# Refining a minibinder against an ArsR/SmtB family transcription factor

The starting design is an 89-residue helical minibinder that sits against an ArsR/SmtB family metalloregulator from Nicoliella spurrieriana. Every structure and effect described here is computed, not measured.

Target sequence: MLSNINRLKILYLLDGQALSVNQIAEAIQLEQSAVSHQLKILRDFQLVNVNQVGKNKEYQVDDPHIFDIINEAVEHSDHVMRGVEHGK

Starting design: DSLEEILYALFGNEKAMKMLAEFIEEIKSMREAMEKAIKGLSEEERKEVKRMFRERVREIIRNFLRSVIEVLEEEEKEEGEEEEEEEEQ

Here is the predicted structure of the unmutated complex.
Amino acid sequence: MLSNINRLKILYLLDGQALSVNQIAEAIQLEQSAVSHQLKILRDFQLVNVNQVGKNKEYQVDDPHIFDIINEAVEHSDHVMRGVEHGK
Amino acid sequence: DSLEEILYALFGNEKAMKMLAEFIEEIKSMREAMEKAIKGLSEEERKEVKRMFRERVREIIRNFLRSVIEVLEEEEKEEGEEEEEEEEQ
Repeated sequence: MLSNINRLKILYLLDGQALSVNQIAEAIQLEQSAVSHQLKILRDFQLVNVNQVGKNKEYQVDDPHIFDIINEAVEHSDHVMRGVEHGK
Repeated sequence: DSLEEILYALFGNEKAMKMLAEFIEEIKSMREAMEKAIKGLSEEERKEVKRMFRERVREIIRNFLRSVIEVLEEEEKEEGEEEEEEEEQ
């Protein structure tokens, strides 16, 4: 199972929209249990959040945190990429 | 919860990590250009330019994710064509 690809697909799918586990599973053609597992990982990293909408839970991207991650990576690029750069 | 753990959890693939490095350098270069462009502008003008910059960055992030997914899917497809049965991760 290619979990990294599926995690990225979930993030991309949730850009600009909130979806339930069932909707995500249908859209990327994964079992609901696999989607739930990926969503737990994404939620633990604070990349998505969950809201109660009517009777269902819906997931969406945590935009502010995504920007925080990008800004930190830009400010500390030498540290993040040093394994690549220290080939001198 | 370090930055490295998050990035590895998302991209944990050598090709994807190279794409990430290039993406980070692009954003860094854009931020530097934006910082130069706003020198001498009023506070209100600076706020507007920074808002536009964030919107542009959001678009670039989405395009980057799409590109990484396409690269990783193509890699998966090539591996499947070489082997006949279900694969281990």

Three binder helices share the interface. On the first, Ile6 and Ala9 rest against target Phe45, while Leu10 and Phe11 meet target Leu8. The second lays Ile24, Ile27 and Lys28 along target Val74. The third runs from target Phe67 past Tyr12 to Leu2, with binder Arg58, Arg62 and Glu73 forming salt bridges to target Asp63, Asp15 and Lys9, respectively.

All mutations are in the binder. Each variant is made from, and compared with, the best design so far, called the parent.

1. With Leu10→Ala in place, predicted binding falls. Leu10 nestles against target Leu8 and Leu47, whereas alanine only grazes them. Its lone methyl group probably leaves this hydrophobic patch underfilled. The starting design remains the parent.

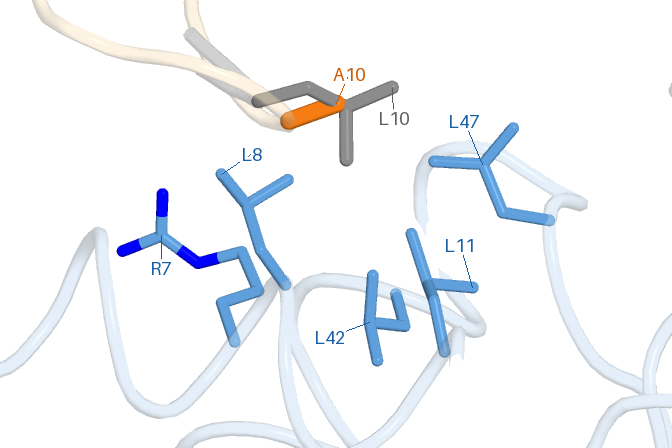
Leu10→Ala beside target Arg7, Leu8, Leu11, Leu42 and Leu47, with the old side chain gray, the new one orange and target residues blue. These views use one predicted model apiece and draw its polar contacts as dashes; the text counts only contacts that most of the models share.

2. The variant with Leu10→Trp and Val57→Ile is predicted to be affinity-lowering. Tryptophan keeps target Leu47 and reaches Arg7, Ile41, Leu42 and Phe45, but gives up Leu8. Next door, binder Ala9 loses its hold on target Arg7 and Phe45. Ile57 meets target Phe67 just as valine does. The large ring may displace the first helix, though the two mutations cannot be separated. Neither is kept.

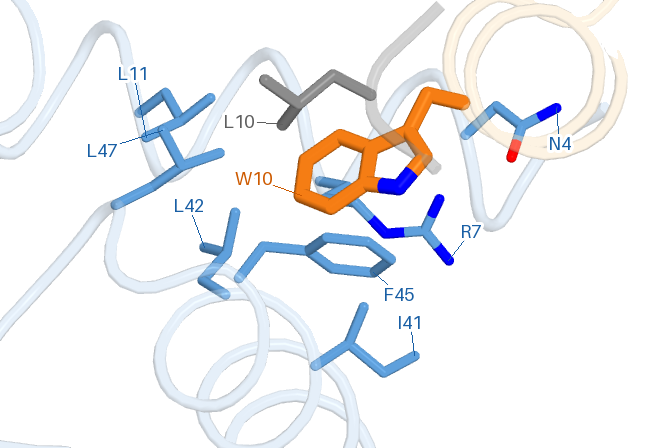
Leu10→Trp among target Arg7, Ile41, Leu42, Phe45 and Leu47.

3. In the computational screen, Phe11→Tyr with Leu65→Ile is predicted to weaken binding sharply. In the parent, Phe11 lies against target Leu8, and Leu65 brushes target Leu8 and Tyr12. The variant cannot be placed reliably, so there are no new contacts to read. A hydroxyl in nonpolar surroundings could be costly, as could a β-branched side chain in a helix. The pair is dropped.

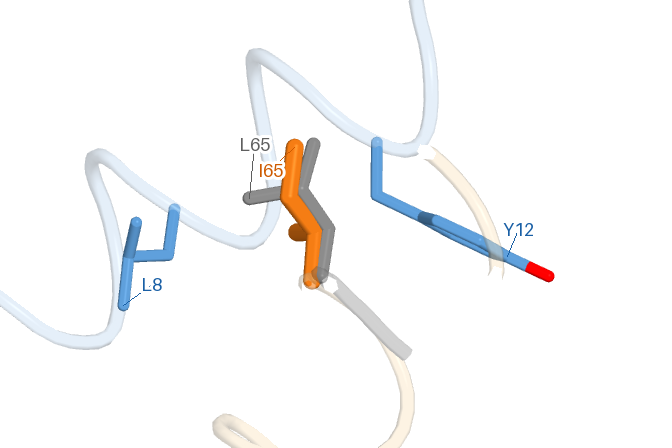
Leu65→Ile next to target Leu8 and Tyr12.

4. For the variant with Ile6→Val and Arg58→Phe, the predicted strength of binding shrinks. The shorter Val6 keeps target Phe45 but no longer reaches Ile69. Phe58 lies against target Asp63, Ile66 and Phe67, yet cannot form arginine's salt bridge to Asp63. Either loss could outweigh the added aromatic contact, and the parent stands.

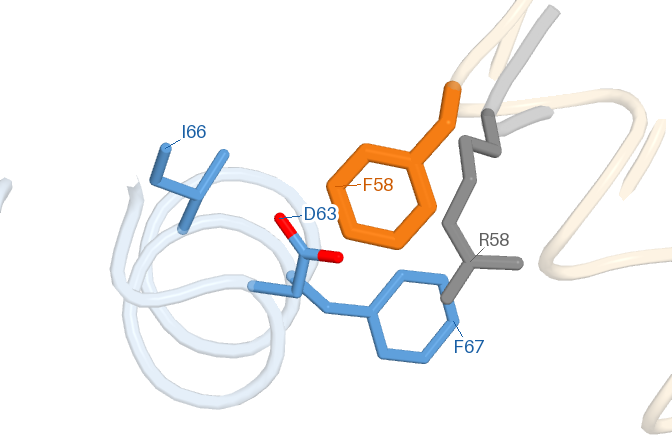
Arg58→Phe with target Asp63, Ile66 and Phe67.

5. The computed effect of Leu3→Phe with Glu73→Ala on binding is strongly negative. In the parent, binder Leu3 sits against target Glu72 and Ala73, and binder Glu73 pairs with target Lys9. No dependable arrangement emerges for the variant. Alanine necessarily removes the charge pair, and phenylalanine may crowd the leucine's site, but their shares are unknown. Both are discarded.

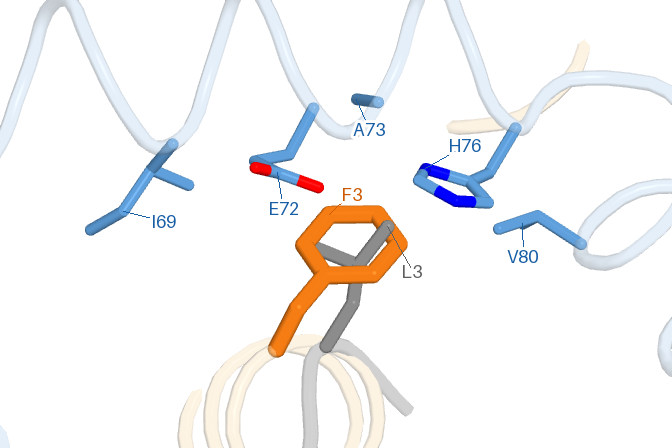
Leu3→Phe near target Ile69, Glu72, Ala73, His76 and Val80.

6. Checked in silico, Leu7→Trp with Phe11→Trp looks like a major downgrade. The parent's Leu7 only skims target Ile69 and Val80, while its Phe11 contacts target Leu8. The variant's position on the target is uncertain. Two bulky rings a helical turn apart may be more than this face can hold, and neither goes forward.

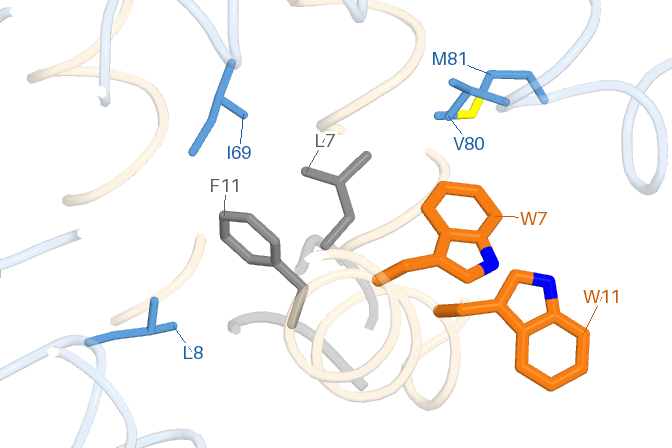
Leu7→Trp and Phe11→Trp laid onto the parent's pose, with target Leu8, Ile69, Val80 and Met81.

7. With Glu4→Met and Glu14→Pro in place, predicted binding rises. Glu4 scarcely reaches target His79, whereas the flexible, nonpolar methionine settles against His79, Val80 and Gly83. Binder Leu7 now engages target Val80, binder Tyr8 hydrogen-bonds to the backbone of target Gly83, and binder Ile24 gains target Met81. Position 14 makes no lasting target contact in either form, though proline might steady the start of the second helix. Met4 offers the more visible explanation, but the gain belongs to the pair. This variant becomes the parent.

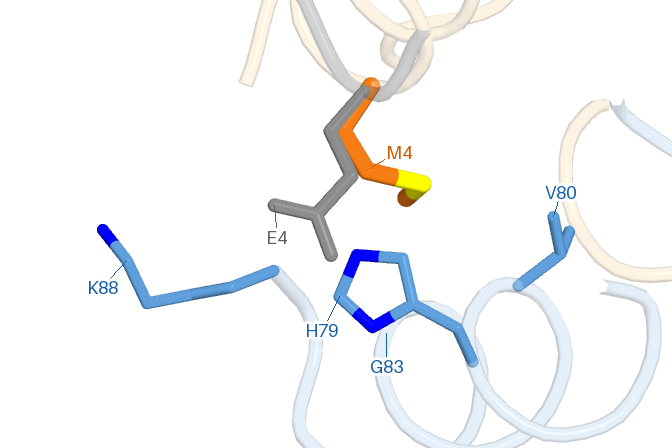
Glu4→Met beside target His79, Val80, Gly83 and Lys88.

8. The variant with Ala9→Glu and Arg58→Gln is predicted to lower affinity. Glu9 retains alanine's backbone hydrogen bond to target Arg7 and its contact with target Phe45, and adds a salt bridge to that arginine. However, binder Leu10 slips off target Leu8 and Leu11, and the neutral Gln58 keeps target Phe67 without bridging to Asp63. The new charge pair apparently does not repay these losses, so both mutations are left behind.

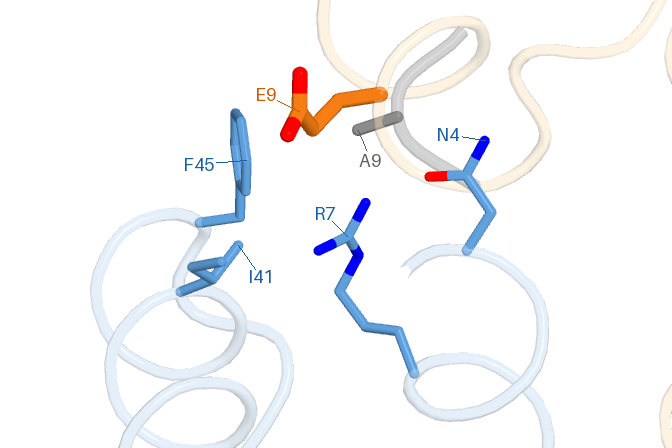
Ala9→Glu with target Asn4, Arg7, Ile41 and Phe45.

9. In the screen, Glu5→Arg with Leu10→Trp is predicted to weaken binding greatly. Arg5 loses the glutamate's faint contact with target Phe45. Trp10 again trades target Leu8 for Arg7, Leu42 and Phe45, while binder Met4 and Leu7 let go of target Val80. Both Trp10 variants thus disturb other contacts of the first helix, suggesting a poor fit, although neither tests it alone. The parent is retained.

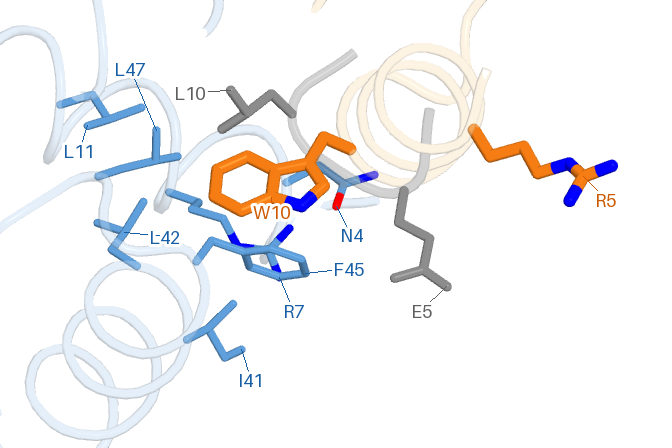
Leu10→Trp and Glu5→Arg, with target Arg7, Leu11, Leu42, Phe45 and Leu47.

10. For the Leu65→Ile variant, the predicted strength of binding holds about steady. Isoleucine sits more firmly against target Leu8 and Tyr12 than leucine does, with no clear benefit, and is not adopted. Its tolerance here points to Phe11→Tyr as the likelier cause of the drop in variant 3, though the parent has since changed.

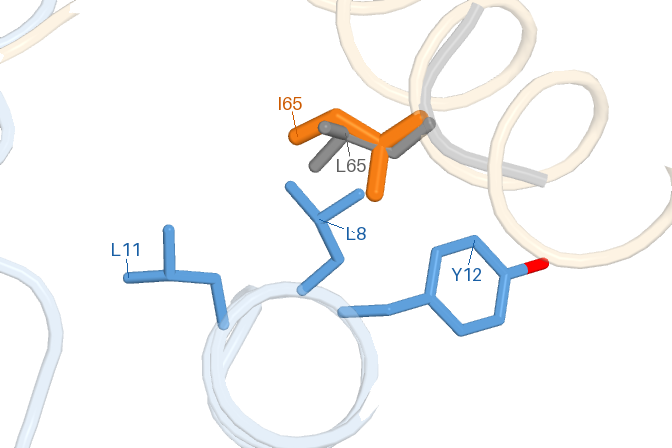
Leu65→Ile alongside target Leu8, Leu11 and Tyr12.

11. The computed effect of Arg54→Tyr on binding is roughly neutral. Both side chains lean on target Phe67, so an aromatic ring seems to serve about as well as arginine's long stem. Elsewhere, gains and losses may cancel: binder Arg58 adds a salt bridge to target Asp15 and binder Ile61 reaches target Phe67, while binder Ile24 loses target Met81. Arg54 stays.

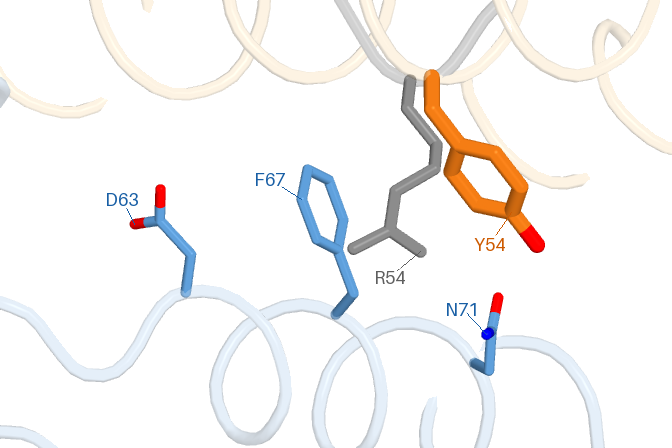
Arg54→Tyr near target Asp63, Phe67 and Asn71.

12. Checked in silico, Ile61→Gln with Leu65→Lys looks like a severe downgrade. The parent's Ile61 rests on target Ile70, and its Leu65 lies just within reach of target Leu8, Leu11 and Tyr12. The variant yields no trustworthy complex. Burying an amide and a charge against this largely nonpolar surface would probably cost them their water without supplying partners. The pair is set aside.

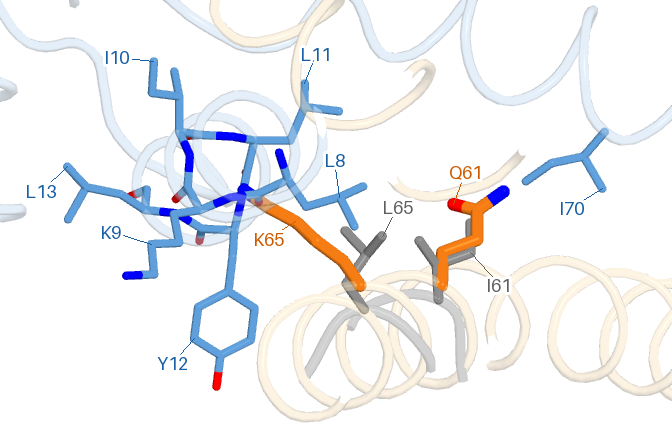
Ile61→Gln and Leu65→Lys laid onto the parent's pose, with target Leu8, Leu11, Tyr12 and Ile70.

13. With Arg58→Glu and Ile61→Val in place, predicted binding falls. Glu58 still touches target Phe67, but replaces the salt bridge with a negative charge near target Asp63. The smaller Val61 all but loses target Ile70. Charge repulsion and looser packing are both plausible causes, and the parent is unchanged.

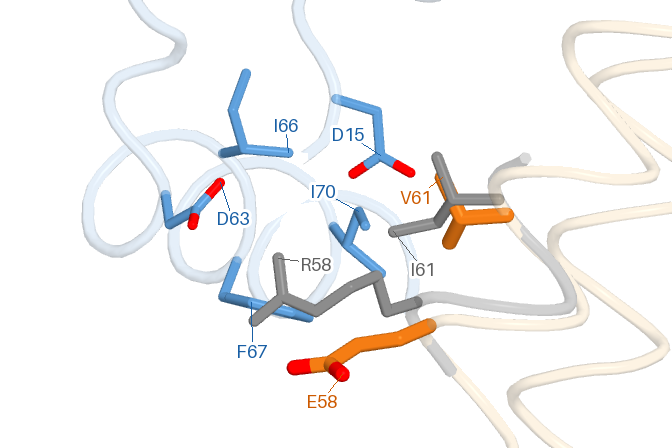
Arg58→Glu and Ile61→Val with target Asp15, Asp63, Ile66, Phe67 and Ile70.

14. The variant with Asn13→Thr and Arg58→Met is classed by the prediction as affinity-lowering. In the binder's loop, Thr13 just grazes target Asn4, where asparagine has no regular partner. Met58 lies against target Asp63 and Phe67 but carries no charge, and binder Arg62 loses its contact with target Tyr12. Every replacement of Arg58 has now lost the salt bridge and fared worse, which suggests the charge matters, although each came with a second mutation. Neither change is kept.

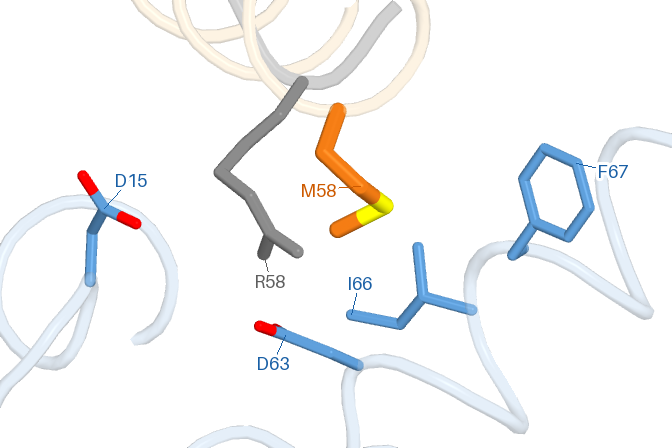
Arg58→Met beside target Asp15, Asp63, Ile66 and Phe67.

15. In the screen, Ile61→Trp is predicted to strengthen binding. Isoleucine contacts target Ile70, whereas tryptophan spans both Ile66 and Ile70, and binder Val57 now meets target Ile70 too. The broad ring seems to fill spare hydrophobic space, consistent with the poorer showing of the variants carrying Val61 or Gln61. Here the gain traces to a single mutation, and the variant becomes the parent.

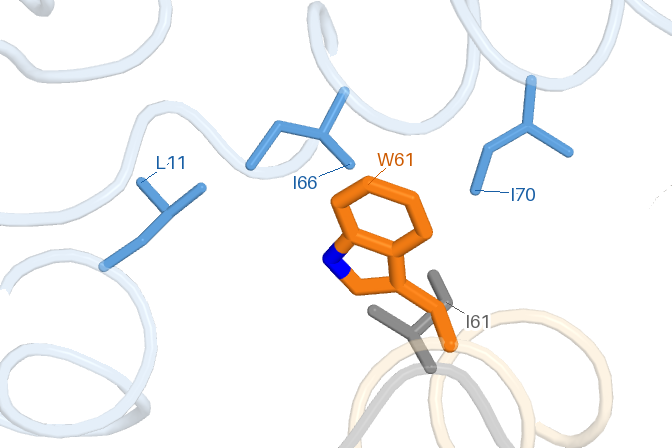
Ile61→Trp with target Leu11, Ile66 and Ile70.

16. For the variant with Leu20→Ala and Val68→Thr, the predicted strength of binding shrinks. Position 20 has no persistent target contact before or after, and Thr68 touches target Leu8 as valine does, so the contacts do not explain the result. Alanine may loosen the binder's own core, or threonine's hydroxyl may suit the leucine poorly. The pair is not carried forward.

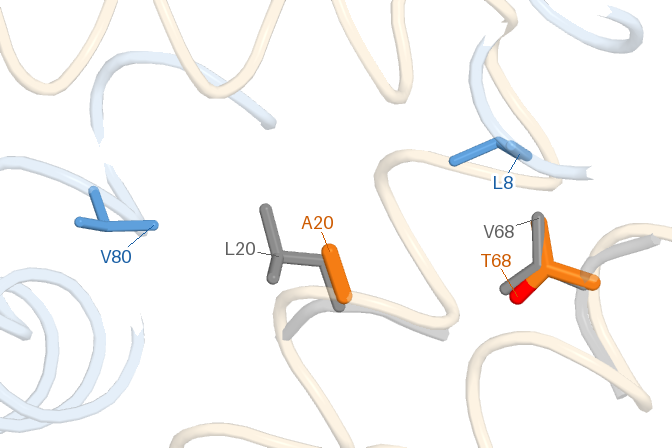
Leu20→Ala and Val68→Thr with target Leu8 and Val80.

17. The computed effect of Ile60→Lys on binding is about neutral. Neither side chain engages the target, which probably explains why a charge is tolerated here. The parent keeps Ile60.

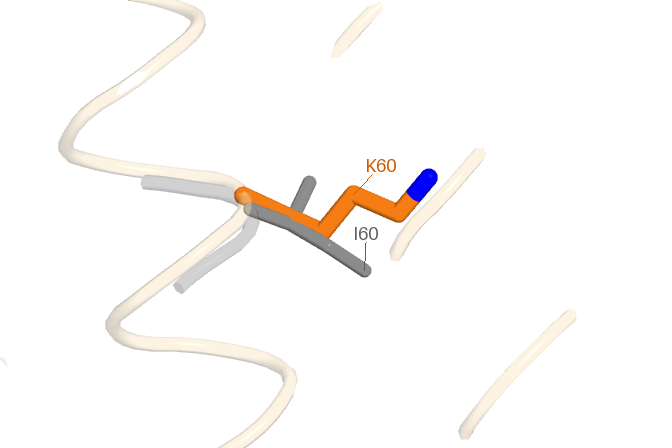
Ile60→Lys, with no target residue close enough to be drawn.

The best design overall is variant 15, carrying Glu4→Met, Glu14→Pro and Ile61→Trp. It is predicted to bind far better than the starting design, and its interface is modelled with confidence.

Final design: DSLMEILYALFGNPKAMKMLAEFIEEIKSMREAMEKAIKGLSEEERKEVKRMFRERVREIWRNFLRSVIEVLEEEEKEEGEEEEEEEEQ

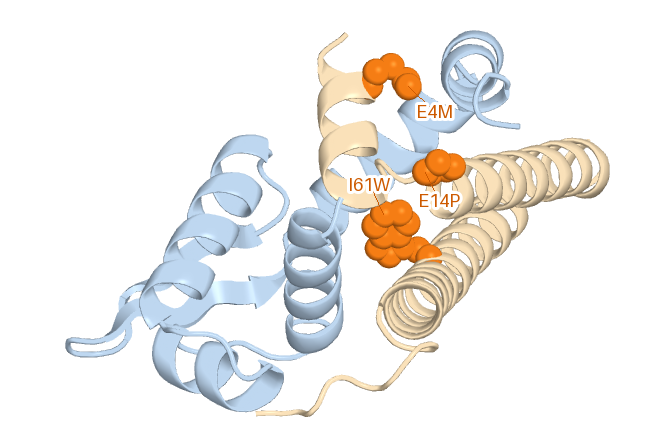
The whole final complex, with the target pale blue, the binder pale orange and the side chains that differ from the start as orange spheres.

Against this target, the predictions favor a broad hydrophobic interface with side chains sized to each site. The clearest cases are a large aromatic at binder position 61, covering target Ile66 and Ile70, and a mid-sized leucine at position 10, meeting target Leu8, Leu11 and Leu47. They also favor methionine at position 4 against target His79 and Val80, tested only together with Pro14. The binder's Ile6 against target Phe45, Phe11 and Val68 against target Leu8, and Ile24 along target Ala73, Val74, Val80 and Met81 extend the nonpolar surface. Binder position 65 accepts leucine or isoleucine.

Around this surface, the favored design keeps complementary charges: binder Arg58 with target Asp63 has the most support, joined by binder Arg31, Arg62 and Glu73 with target Glu75, Asp15 and Lys9. Binder positions 54 and 60 tolerate the changes tried.

The predictions argue against shrinking binder Leu10 and, less certainly because the mutations came in pairs, against tryptophan at positions 7, 10 or 11, tyrosine at 11, polar side chains at 61 and 65, and removing the positive charge at 58. Added bulk appears to help where it fills open space and leaves the neighboring contacts intact.